The target is a DUF4160 domain-containing protein from Dyadobacter: MPKILEYFGIVFYFYSNDHLPIHVHVSYNEFETVFEIFFEEGKLKEVRLRDVPGIEALPAVQFKEARKVIEAYAEVIVNRWTDFFVLKKKVSIIKITKRL

The starting binder is an antibody Fv: VH: EVQLVQSGAEVKKPGESLKISCKGSGYKNNQLNLGWVRQMPGKGLEWMGMIDTYYDEIRYSPSFQGQVTISADKSITTAYLQWSSLKASDTAMYYCARRYRVMGIELYSPWGQGTLVTVSS VL: DIVMTQTPLSSPVTLGQPASISCRSSQSLLNSDGINVLSWLQQRPGQPPRLLIYKGSSRKSGVPDRFSGSGAGTDFTLKISRVEAEDVGVYYCMQTFQDPDTFGGGTKVEIK

Predicted complex (target, then binder):
């Protein structure tokens, strides 16, 4: 479960599966939401909420902030997904210290 | 917000059957995931088992396997704990608690208010 | 089954003073992702249990910061930095690392 981004207490990570579409897990305290990321022709097309059983979704504030981070860092997320699942490389966390 | 409301207190005699309920609200798609916990008078907490209606999974603690039946009605988001023949030693408070995950670990929150079951001759 | 052992059984404390509760597990609760799968619950008199701490040291949202969890592996501690009247009750550690889920025997915190 590699952590890839952190933004003011919001943690972004990949879980153990490499199933498509690319999805990122986002936690804040005891809350978690999963987003699916869709690219077409090398560009971000869509960030979609994935319906996952057995989690408690992010509160509204953190949900909006998480979505902003994913949209701003979509290419970083895809590159880290590829590094970890395809190239079998270690990935490190990026701490985002500036408000978006 | 998930909330759990349990059925009312029961006074029973040994040998009688009983089915107590735990009704959930705030679950997505009426998907229910919860555990049952016993607390004997003046004692600690004991995990009895769990039910997950999304995966159709029921698991029992070895101590309670064959002693109780856990079931659910998905259409009304309600779980049940049932005895076919009560014993005096079944006198306890019974809690249901919602199970959910964060970062791959299971948490129990919230808890129902409890159902007191008293079994005496 | 993982055995959870709590000490002390009872912790009478003066209002405003700290309390410390220990929990030991019969095997490590550290999972392959580096997470300690240990929770702390509070049961106030006449009330159901309530989740306070998860992952050994993470406070559930809405829990006052006077509650803190520490420890790793097999040894865990819950601390209340300044006990208030509303903190009276029984505290349980709980593991969900391995079936069956198990609890410690409980520690009663009371005002002396």
């Amino acid at each position: 479960m590699p952590k890839i981004l952190e933004y003011f207490g919001i943690v972004f990570y990949f879980y153990s599966n490499d199933h498509l579409p690319i999805h990122v897990h986002v936690s804040y305290n005891e809350f978690e939401t999963v987003f699916e990321i869709f690219f077409e022709e090398g560009k971000l097309k869509e960030v979609r909420l994935r319906d996952v059983p057995g989690i408690e979704a992010l509160p509204a504030v953190q949900f909006k902030e998480a979505r902003k981070v994913i949209e701003a860092y979509a290419e970083v997320i895809v590159n880290r997904w590829t590094d970890f699942f395809v190239l079998k490389k270690k990935v490190s966390i990026i701490k985002i210290t500036k408000r978006l | 917000e998930v909330q759990l409301v349990q059925s009312g207190a029961e006074v029973k005699k040994p040998g009688e059957s009983l089915k107590i309920s735990c009704k959930g609200s705030g679950y997505k798609n009426n998907q229910l995931n919860l555990g049952w916990v016993r607390q004997m008078p003046g004692k600690g907490l004991e995990w009895m088992g769990m039910i997950d209606t999304y995966y159709d999974e029921i698991r029992y603690s070895p101590s309670f396997q064959g002693q109780v039946t856990i079931s659910a009605d998905k259409s009304i988001t309600t779980a049940y704990l049932q005895w076919s023949s009560l014993k005096a030693s079944d006198t306890a408070m019974y809690y249901c608690a919602r199970r959910y995950r964060v970062m791959g670990i299971e948490l129990y929150s919230p808890w129902g208010q409890g159902t007191l079951v008293t079994v005496s001759s | 089954d993982i055995v959870m052992t709590q000490t002390p059984l009872s912790s009478p404390v003066t209002l405003g003073q700290p309390a410390s509760i220990s929990c030991r597990s019969s095997q490590s609760l550290l999972n392959s992702d580096g997470i300690n799968v240990l929770s702390w619950l509070q049961q106030r008199p006449g009330q159901p249990p309530r989740l306070l701490i998860y992952k050994g040291s993470s406070r559930k949202s809405g829990v006052p910061d006077r509650f803190s969890g520490s420890g790793a592996g097999t040894d865990f501690t819950l601390k209340i930095s300044r006990v208030e009247a509303e903190d009276v009750g029984v505290y349980y550690c709980m593991q969900t690392f391995q079936d069956p889920d198990t609890f410690g025997g409980g520690t009663k915190v009371e005002i002396k």

The site includes target loop residues Met1, Asn29, Glu30 and Asp51 through Glu56, along with strand residues such as Tyr13, Ser27, Phe31 and Glu32. Binder residues carry H: for the heavy chain or L: for the light chain, while target residues have no prefix. Numbering runs sequentially along each chain and follows no antibody scheme. All structures and binding changes here are computed, not measured in a lab.

## Variant 1: light positions 33 and 54

What happens to binding when the binder carries L:Asp33→Met and L:Tyr54→Asn? Predicted binding deteriorates sharply, so the starting design stays.

L:Asp33, in CDR-L1, rests against Met1 and hydrogen-bonds to its backbone. The framework residue L:Tyr54 does the same with Asn29 and Glu30. Methionine lacks aspartate's carboxylate and asparagine lacks tyrosine's reach, but the variant cannot be placed reliably on the target, and neither mutation can be blamed alone.

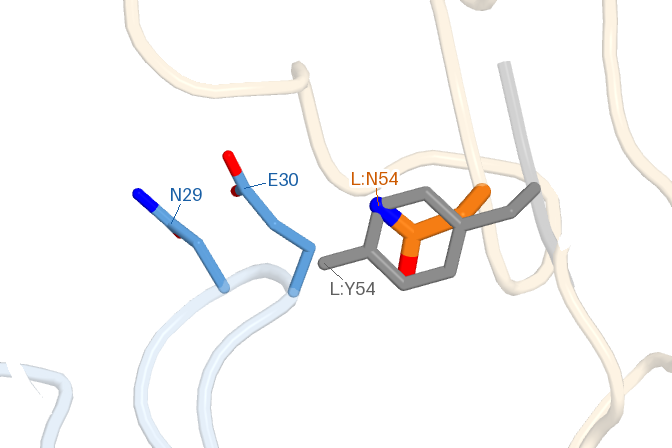
L:Tyr54→Asn beside Asn29 and Glu30, with the old side chain gray, the new one orange and target residues blue. These views use one predicted model apiece and draw its polar contacts as dashes; only those that persist from model to model count as bonds in the text.

## Variant 2: light position 54

Is it true that L:Tyr54→His would impair recognition of the target? No, modelled recognition improves greatly, and this becomes the best design so far.

Histidine still lies against Asn29 and Glu30, but trades tyrosine's bonds to their backbone for a hydrogen bond to Asn29. L:Lys55 and the backbone of L:Arg59 also gain bonds to Asn29, and H:Leu107 settles against Glu30. The smaller polar ring may let its neighbors approach this target loop more closely.

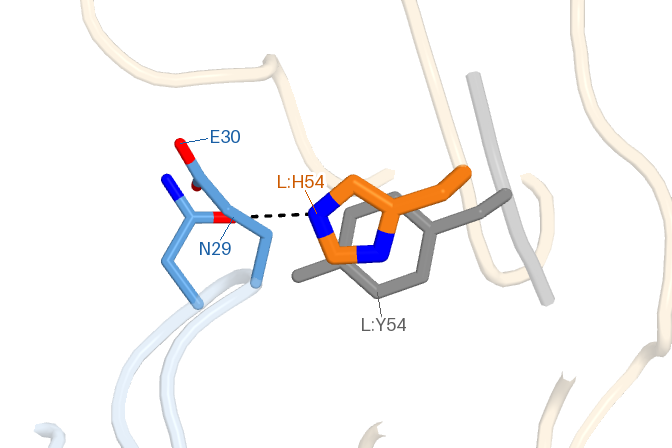
L:Tyr54→His beside Asn29 and Glu30.

## Variant 3: heavy positions 54 and 101

What do H:Tyr54→Ile and H:Arg101→Ser do to the interaction? They are predicted to loosen it, and both are dropped.

In CDR-H2, isoleucine touches Pro53 as tyrosine does. In CDR-H3, serine keeps the backbone-to-backbone bond with Gly54 but loses arginine's bond to the Pro53 backbone, probably for lack of reach. Either mutation, or both, could account for the decline.

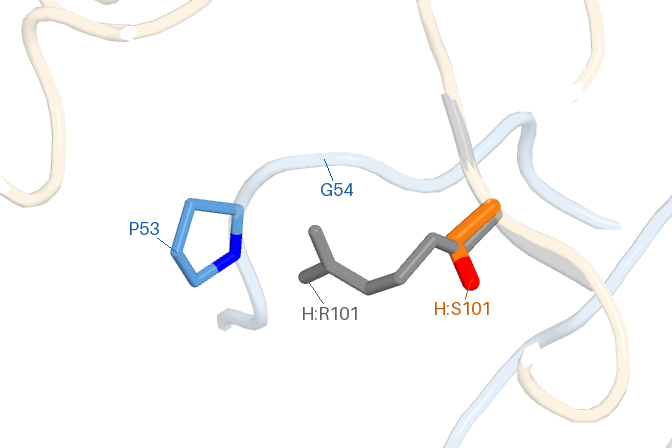
H:Arg101→Ser with Pro53 and Gly54.

## Variant 4: heavy position 103

Does H:Met103→Val leave binding unchanged? No, computed binding falls steeply, and methionine stays.

From CDR-H3, methionine reaches Met1, Tyr13 and Ser27 while its backbone bonds to Glu32. Valine keeps that bond and adds one from its backbone to Tyr13, but it packs against Tyr13 alone. H:Leu107 also loses its contact with Glu30. A short, branched side chain seems unable to fill the space that flexible methionine occupies.

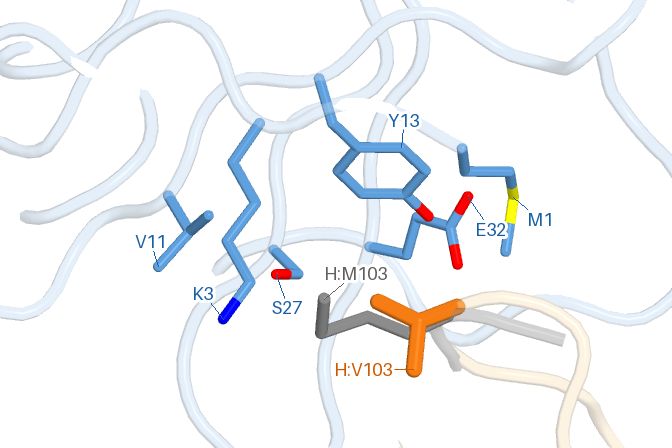
H:Met103→Val among Met1, Lys3, Val11, Tyr13, Ser27 and Glu32.

## Variant 5: heavy position 54

Does H:Tyr54→Leu reduce affinity for the target? Yes, it lowers the predicted affinity and is not kept.

Both residues lie against Pro53, so the contacts alone do not explain the difference. Aromatic rings often stack well on proline, and leucine may be a poorer substitute for that flat face.

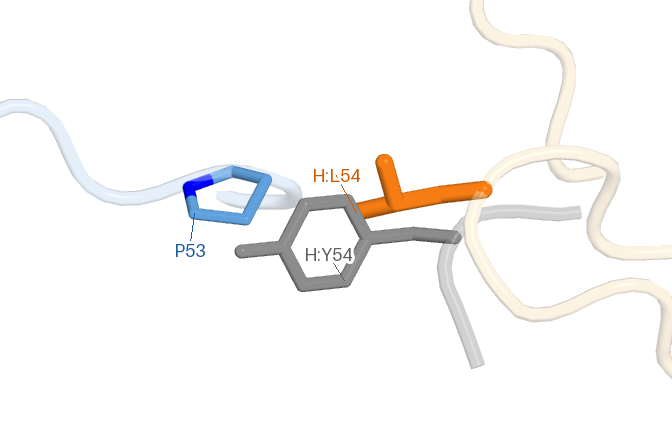
H:Tyr54→Leu next to Pro53.

## Variant 6: light position 58

Which way does affinity move with L:Ser58→Asn? It is expected to stay about where it is, and serine is retained.

Either side chain at this CDR-L2 position only grazes Asn29. Exchanging one small polar residue for another at the rim apparently matters little.

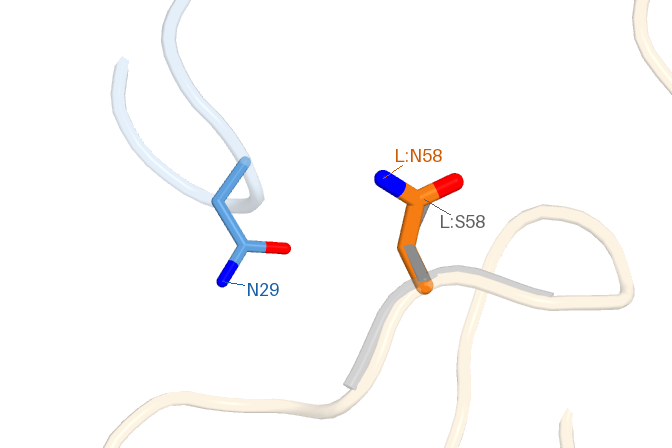
L:Ser58→Asn near Asn29.

## Variant 7: light position 59

What happens to binding with L:Arg59→Lys? It is predicted to deteriorate, so arginine remains.

The backbone of this CDR-L2 arginine bonds to Asn29, whereas lysine only brushes Asn29 and Glu30. L:Ser61 gains a bond to Asn29, but L:His54 loses its hold on that residue and H:Leu107 comes off Glu30. With the charge preserved, the likelier cause is a shift in how the loop sits.

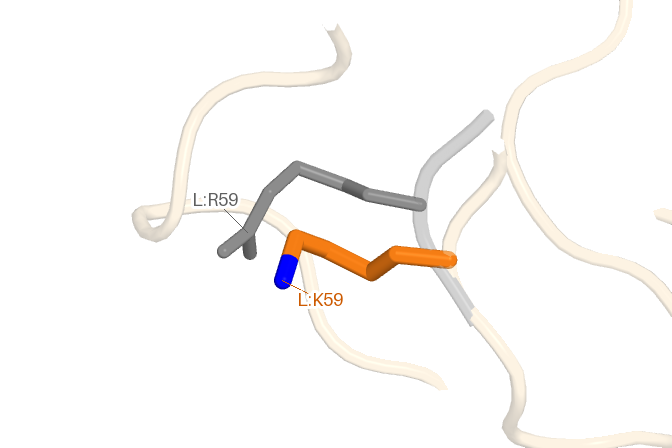
L:Arg59→Lys, with no target residue close enough to be drawn.

## Variant 8: light position 61

Would L:Ser61→Gly impair recognition of the target? Yes, modelled recognition suffers badly, and the mutation is discarded.

This CDR-L2 serine bonds to Glu30 through its backbone and leans on Phe31. Glycine keeps the bond but has no side chain to offer Phe31. L:His54 and L:Arg59 lose their bonds to Asn29, although the histidine gains one to the Glu30 backbone. Glycine's flexibility may unsettle the loop as well.

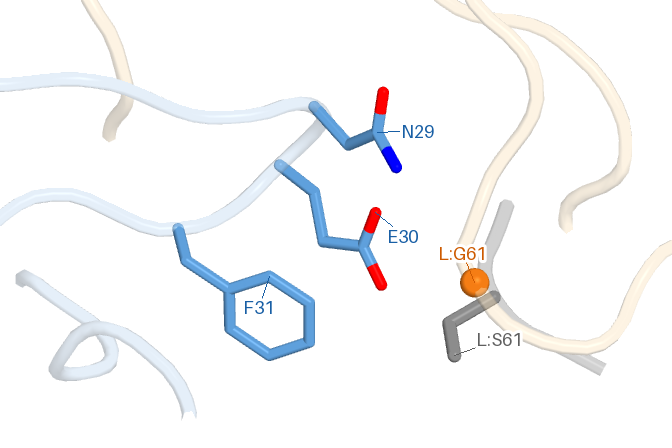
L:Ser61→Gly with Asn29, Glu30 and Phe31.

## Variant 9: heavy position 54

What does H:Tyr54→Arg do to the interaction? It loosens the predicted interaction severely, and tyrosine stays.

Tyrosine rests on Pro53, but the arginine variant yields no dependable arrangement from which to read contacts. A flexible, charged side chain plausibly suits proline's nonpolar ring even less than leucine does.

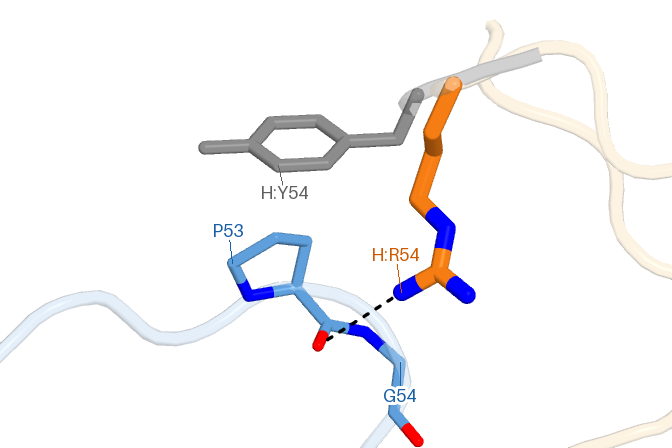
H:Tyr54→Arg beside Pro53 and Gly54.

## Variant 10: heavy position 102

Is binding unchanged by H:Val102→His? No, computed binding drops a long way, so valine is kept.

Valine, in CDR-H3, sits against Glu30. Histidine does too, and adds hydrogen bonds to the backbone of Asn29 and Glu30. However, L:His54 loses its contacts with Asn29, and H:Leu107 leaves Glu30. The larger ring appears to make its new bonds at its neighbors' expense.

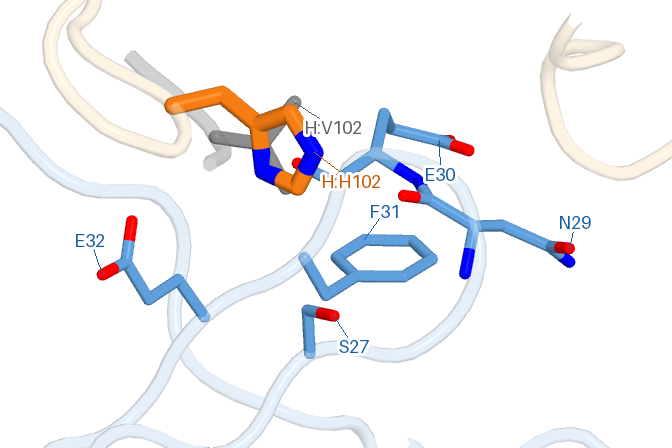
H:Val102→His with Ser27, Asn29, Glu30, Phe31 and Glu32.

## Variant 11: light position 101

Does L:Asp101→Tyr reduce affinity? No, it raises the predicted affinity and joins L:His54 in the best design so far.

Neither residue at this CDR-L3 position touches the target consistently. Elsewhere, H:Tyr55 regains the contact with Pro53 seen in the starting design. Direct contacts do not explain the gain, though tyrosine might support nearby loops, or losing a negative charge might help at this acidic site.

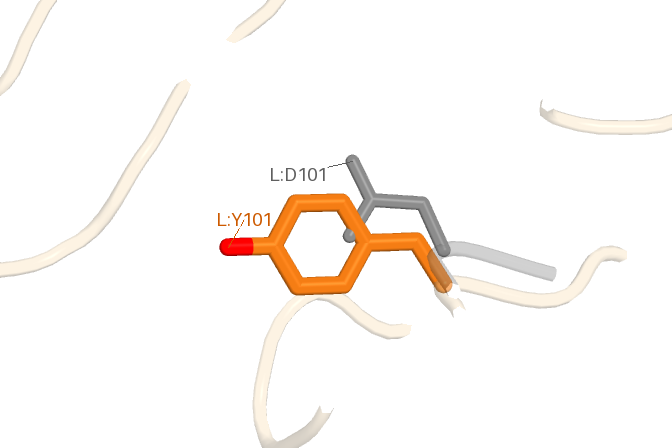
L:Asp101→Tyr, with no target residue near enough to show.

## Variant 12: light position 54

In which direction does affinity move with L:His54→Ser? Predicted affinity moves sharply downward, and histidine stays.

Histidine bonds to Asn29 and nestles against Asn29 and Glu30, while serine makes no lasting contact. The bond from the L:Arg59 backbone to Asn29 also disappears. Serine is polar but presumably too short to bridge the gap.

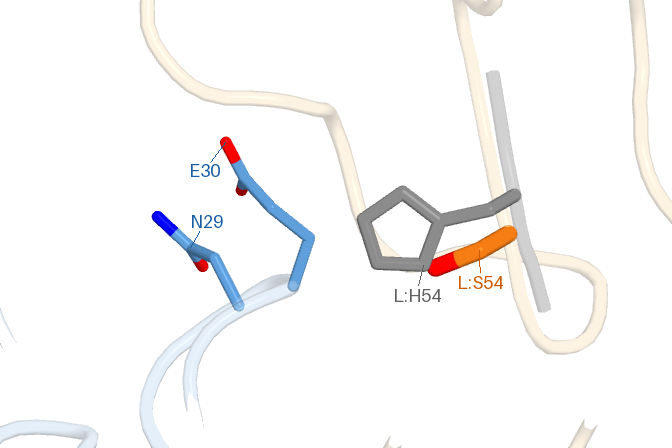
L:His54→Ser beside Asn29 and Glu30.

## Variant 13: heavy position 55 and light position 54

What becomes of binding with H:Tyr55→Lys and L:His54→Tyr? It is expected to weaken, and neither mutation is carried forward.

Lysine gives up the CDR-H2 tyrosine's contact with Pro53. The restored L:Tyr54 bonds to the backbone of Asn29 and Glu30 again, while L:Lys55 and L:Arg59 lose their bonds to Asn29. This undoes the mutation of variant 2, so it probably contributes, and the lysine's own effect remains unknown.

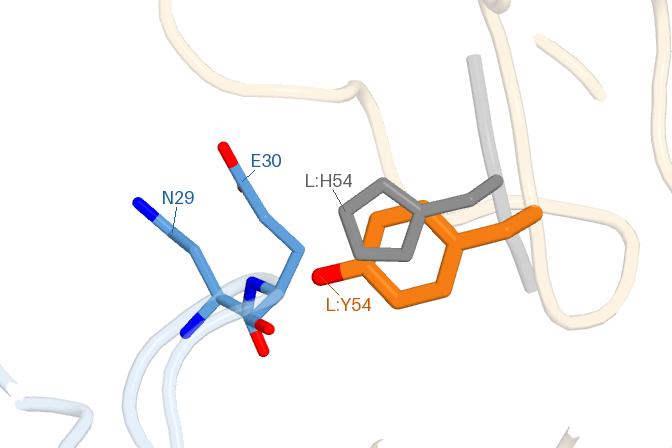
L:His54→Tyr beside Asn29 and Glu30.

## Variant 14: heavy position 100 and light position 99

Is it true that H:Tyr100→Phe with L:Asp99→Leu would impair recognition? No, modelled recognition improves, and both enter the best design so far.

In CDR-H3, phenylalanine lies against Glu30 and Glu56 just as tyrosine does, so those contacts need no hydroxyl. The CDR-L3 position has no stable target contact before or after, and H:Arg101 gains packing against Ile55. Removing another negative charge may help, but the two mutations cannot be credited separately.

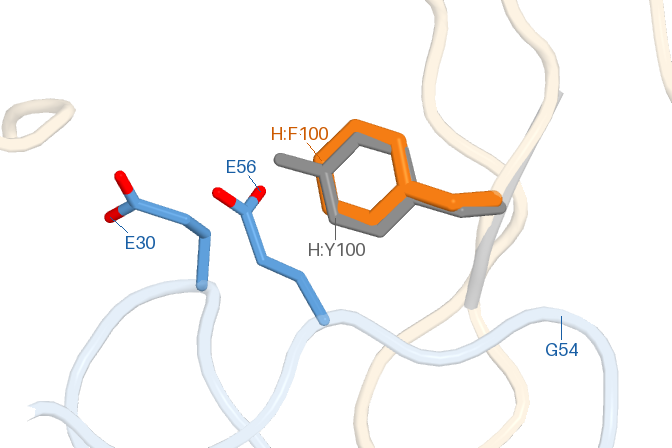
H:Tyr100→Phe with Glu30, Gly54 and Glu56.

## Variant 15: heavy position 107

What does H:Leu107→Phe do to the interaction? It is predicted to loosen it greatly, so leucine remains.

By now this CDR-H3 leucine only skims Glu30, and phenylalanine has no persistent contact. H:Phe100 comes away from Glu56 and H:Arg101 from Ile55, although hydrogen bonds appear from H:Asn29 to the target's Asp51 and from L:Ser61 to Glu30. The bulky ring may distort CDR-H3.

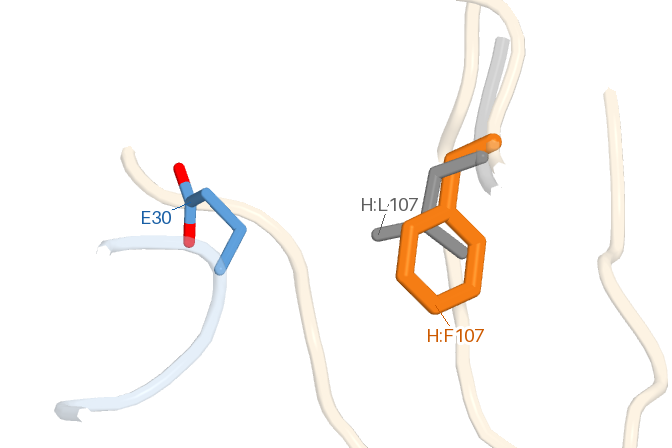
H:Leu107→Phe near Glu30.

## Variant 16: heavy position 102

Does H:Val102→Leu leave binding as it is? No, computed binding is much weaker, and valine stays.

Leucine still touches Glu30, but H:Arg101 loses Ile55, H:Met103 loses Ser27, and L:Asp33 loses its bond to the Met1 backbone. New contacts with Glu30 from L:Lys60 and L:Ser61 apparently do not compensate. Together with the histidine variant, this suggests little room for anything larger than valine.

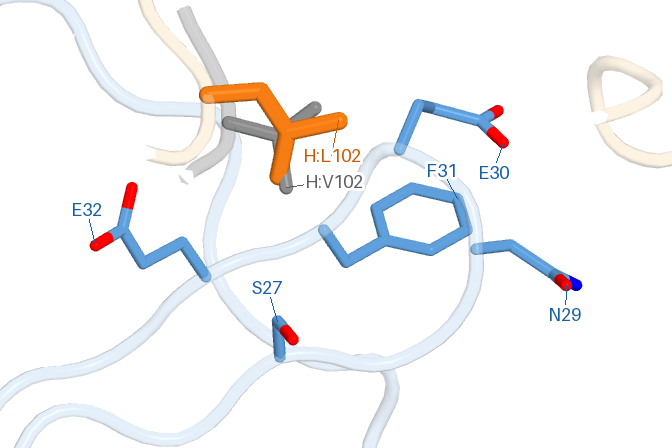
H:Val102→Leu with Ser27, Asn29, Glu30, Phe31 and Glu32.

## What the target asks of a binder

The best design overall is variant 14, which carries L:Tyr54→His, L:Asp101→Tyr, H:Tyr100→Phe and L:Asp99→Leu. Its interface is modelled with confidence, and it is predicted to bind far better than the starting design.

Its sequence is: VH: EVQLVQSGAEVKKPGESLKISCKGSGYKNNQLNLGWVRQMPGKGLEWMGMIDTYYDEIRYSPSFQGQVTISADKSITTAYLQWSSLKASDTAMYYCARRFRVMGIELYSPWGQGTLVTVSS VL: DIVMTQTPLSSPVTLGQPASISCRSSQSLLNSDGINVLSWLQQRPGQPPRLLIHKGSSRKSGVPDRFSGSGAGTDFTLKISRVEAEDVGVYYCMQTFQLPYTFGGGTKVEIK

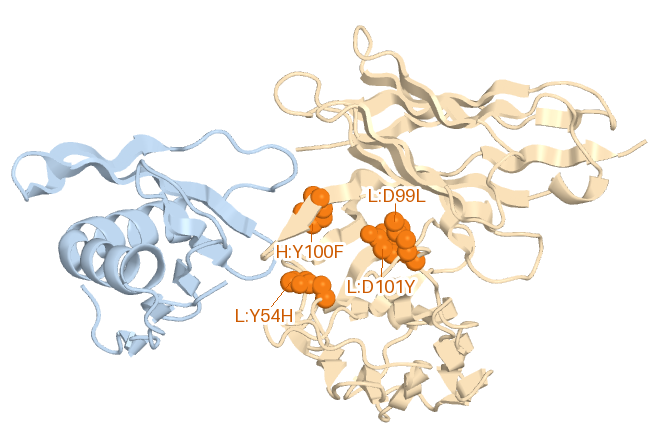
The whole final complex, with the target pale blue, the binder pale orange and side chains that differ from the start as orange spheres.

The predictions favor a close, polar fit around Asn29 and Glu30. L:His54 suits this loop better than tyrosine or serine, supported by hydrogen bonds from L:Lys55, L:Arg59 and L:Ser61 and a salt bridge from L:Lys60. Although L:Arg59 and L:Ser61 bond through their backbones, they are preferred to lysine and glycine, respectively.

In CDR-H3, the predictions favor compact H:Val102 against Glu30 and long, flexible H:Met103 across Met1, Tyr13 and Ser27. The ring of H:Phe100 spans Glu30 and Glu56, and H:Arg101 runs along Pro53 to Ile55. Pro53 also meets H:Tyr54 and H:Tyr55, and at the first of these the aromatic ring fares better than leucine or arginine. Salt bridges from H:Lys28 to Asp51 and H:Arg98 to Glu56, plus the hold of L:Asp33 on Met1, complete the interface, though none is tested alone. Away from direct contact, uncharged replacements for the CDR-L3 aspartates accompany predicted gains, with only L:Tyr101 isolated.

The predictions argue against enlarging H:Val102 or H:Leu107, shortening H:Met103 or L:His54, and removing the ring of H:Tyr54. They also give little reward for a new hydrogen bond that comes at the cost of the surrounding fit.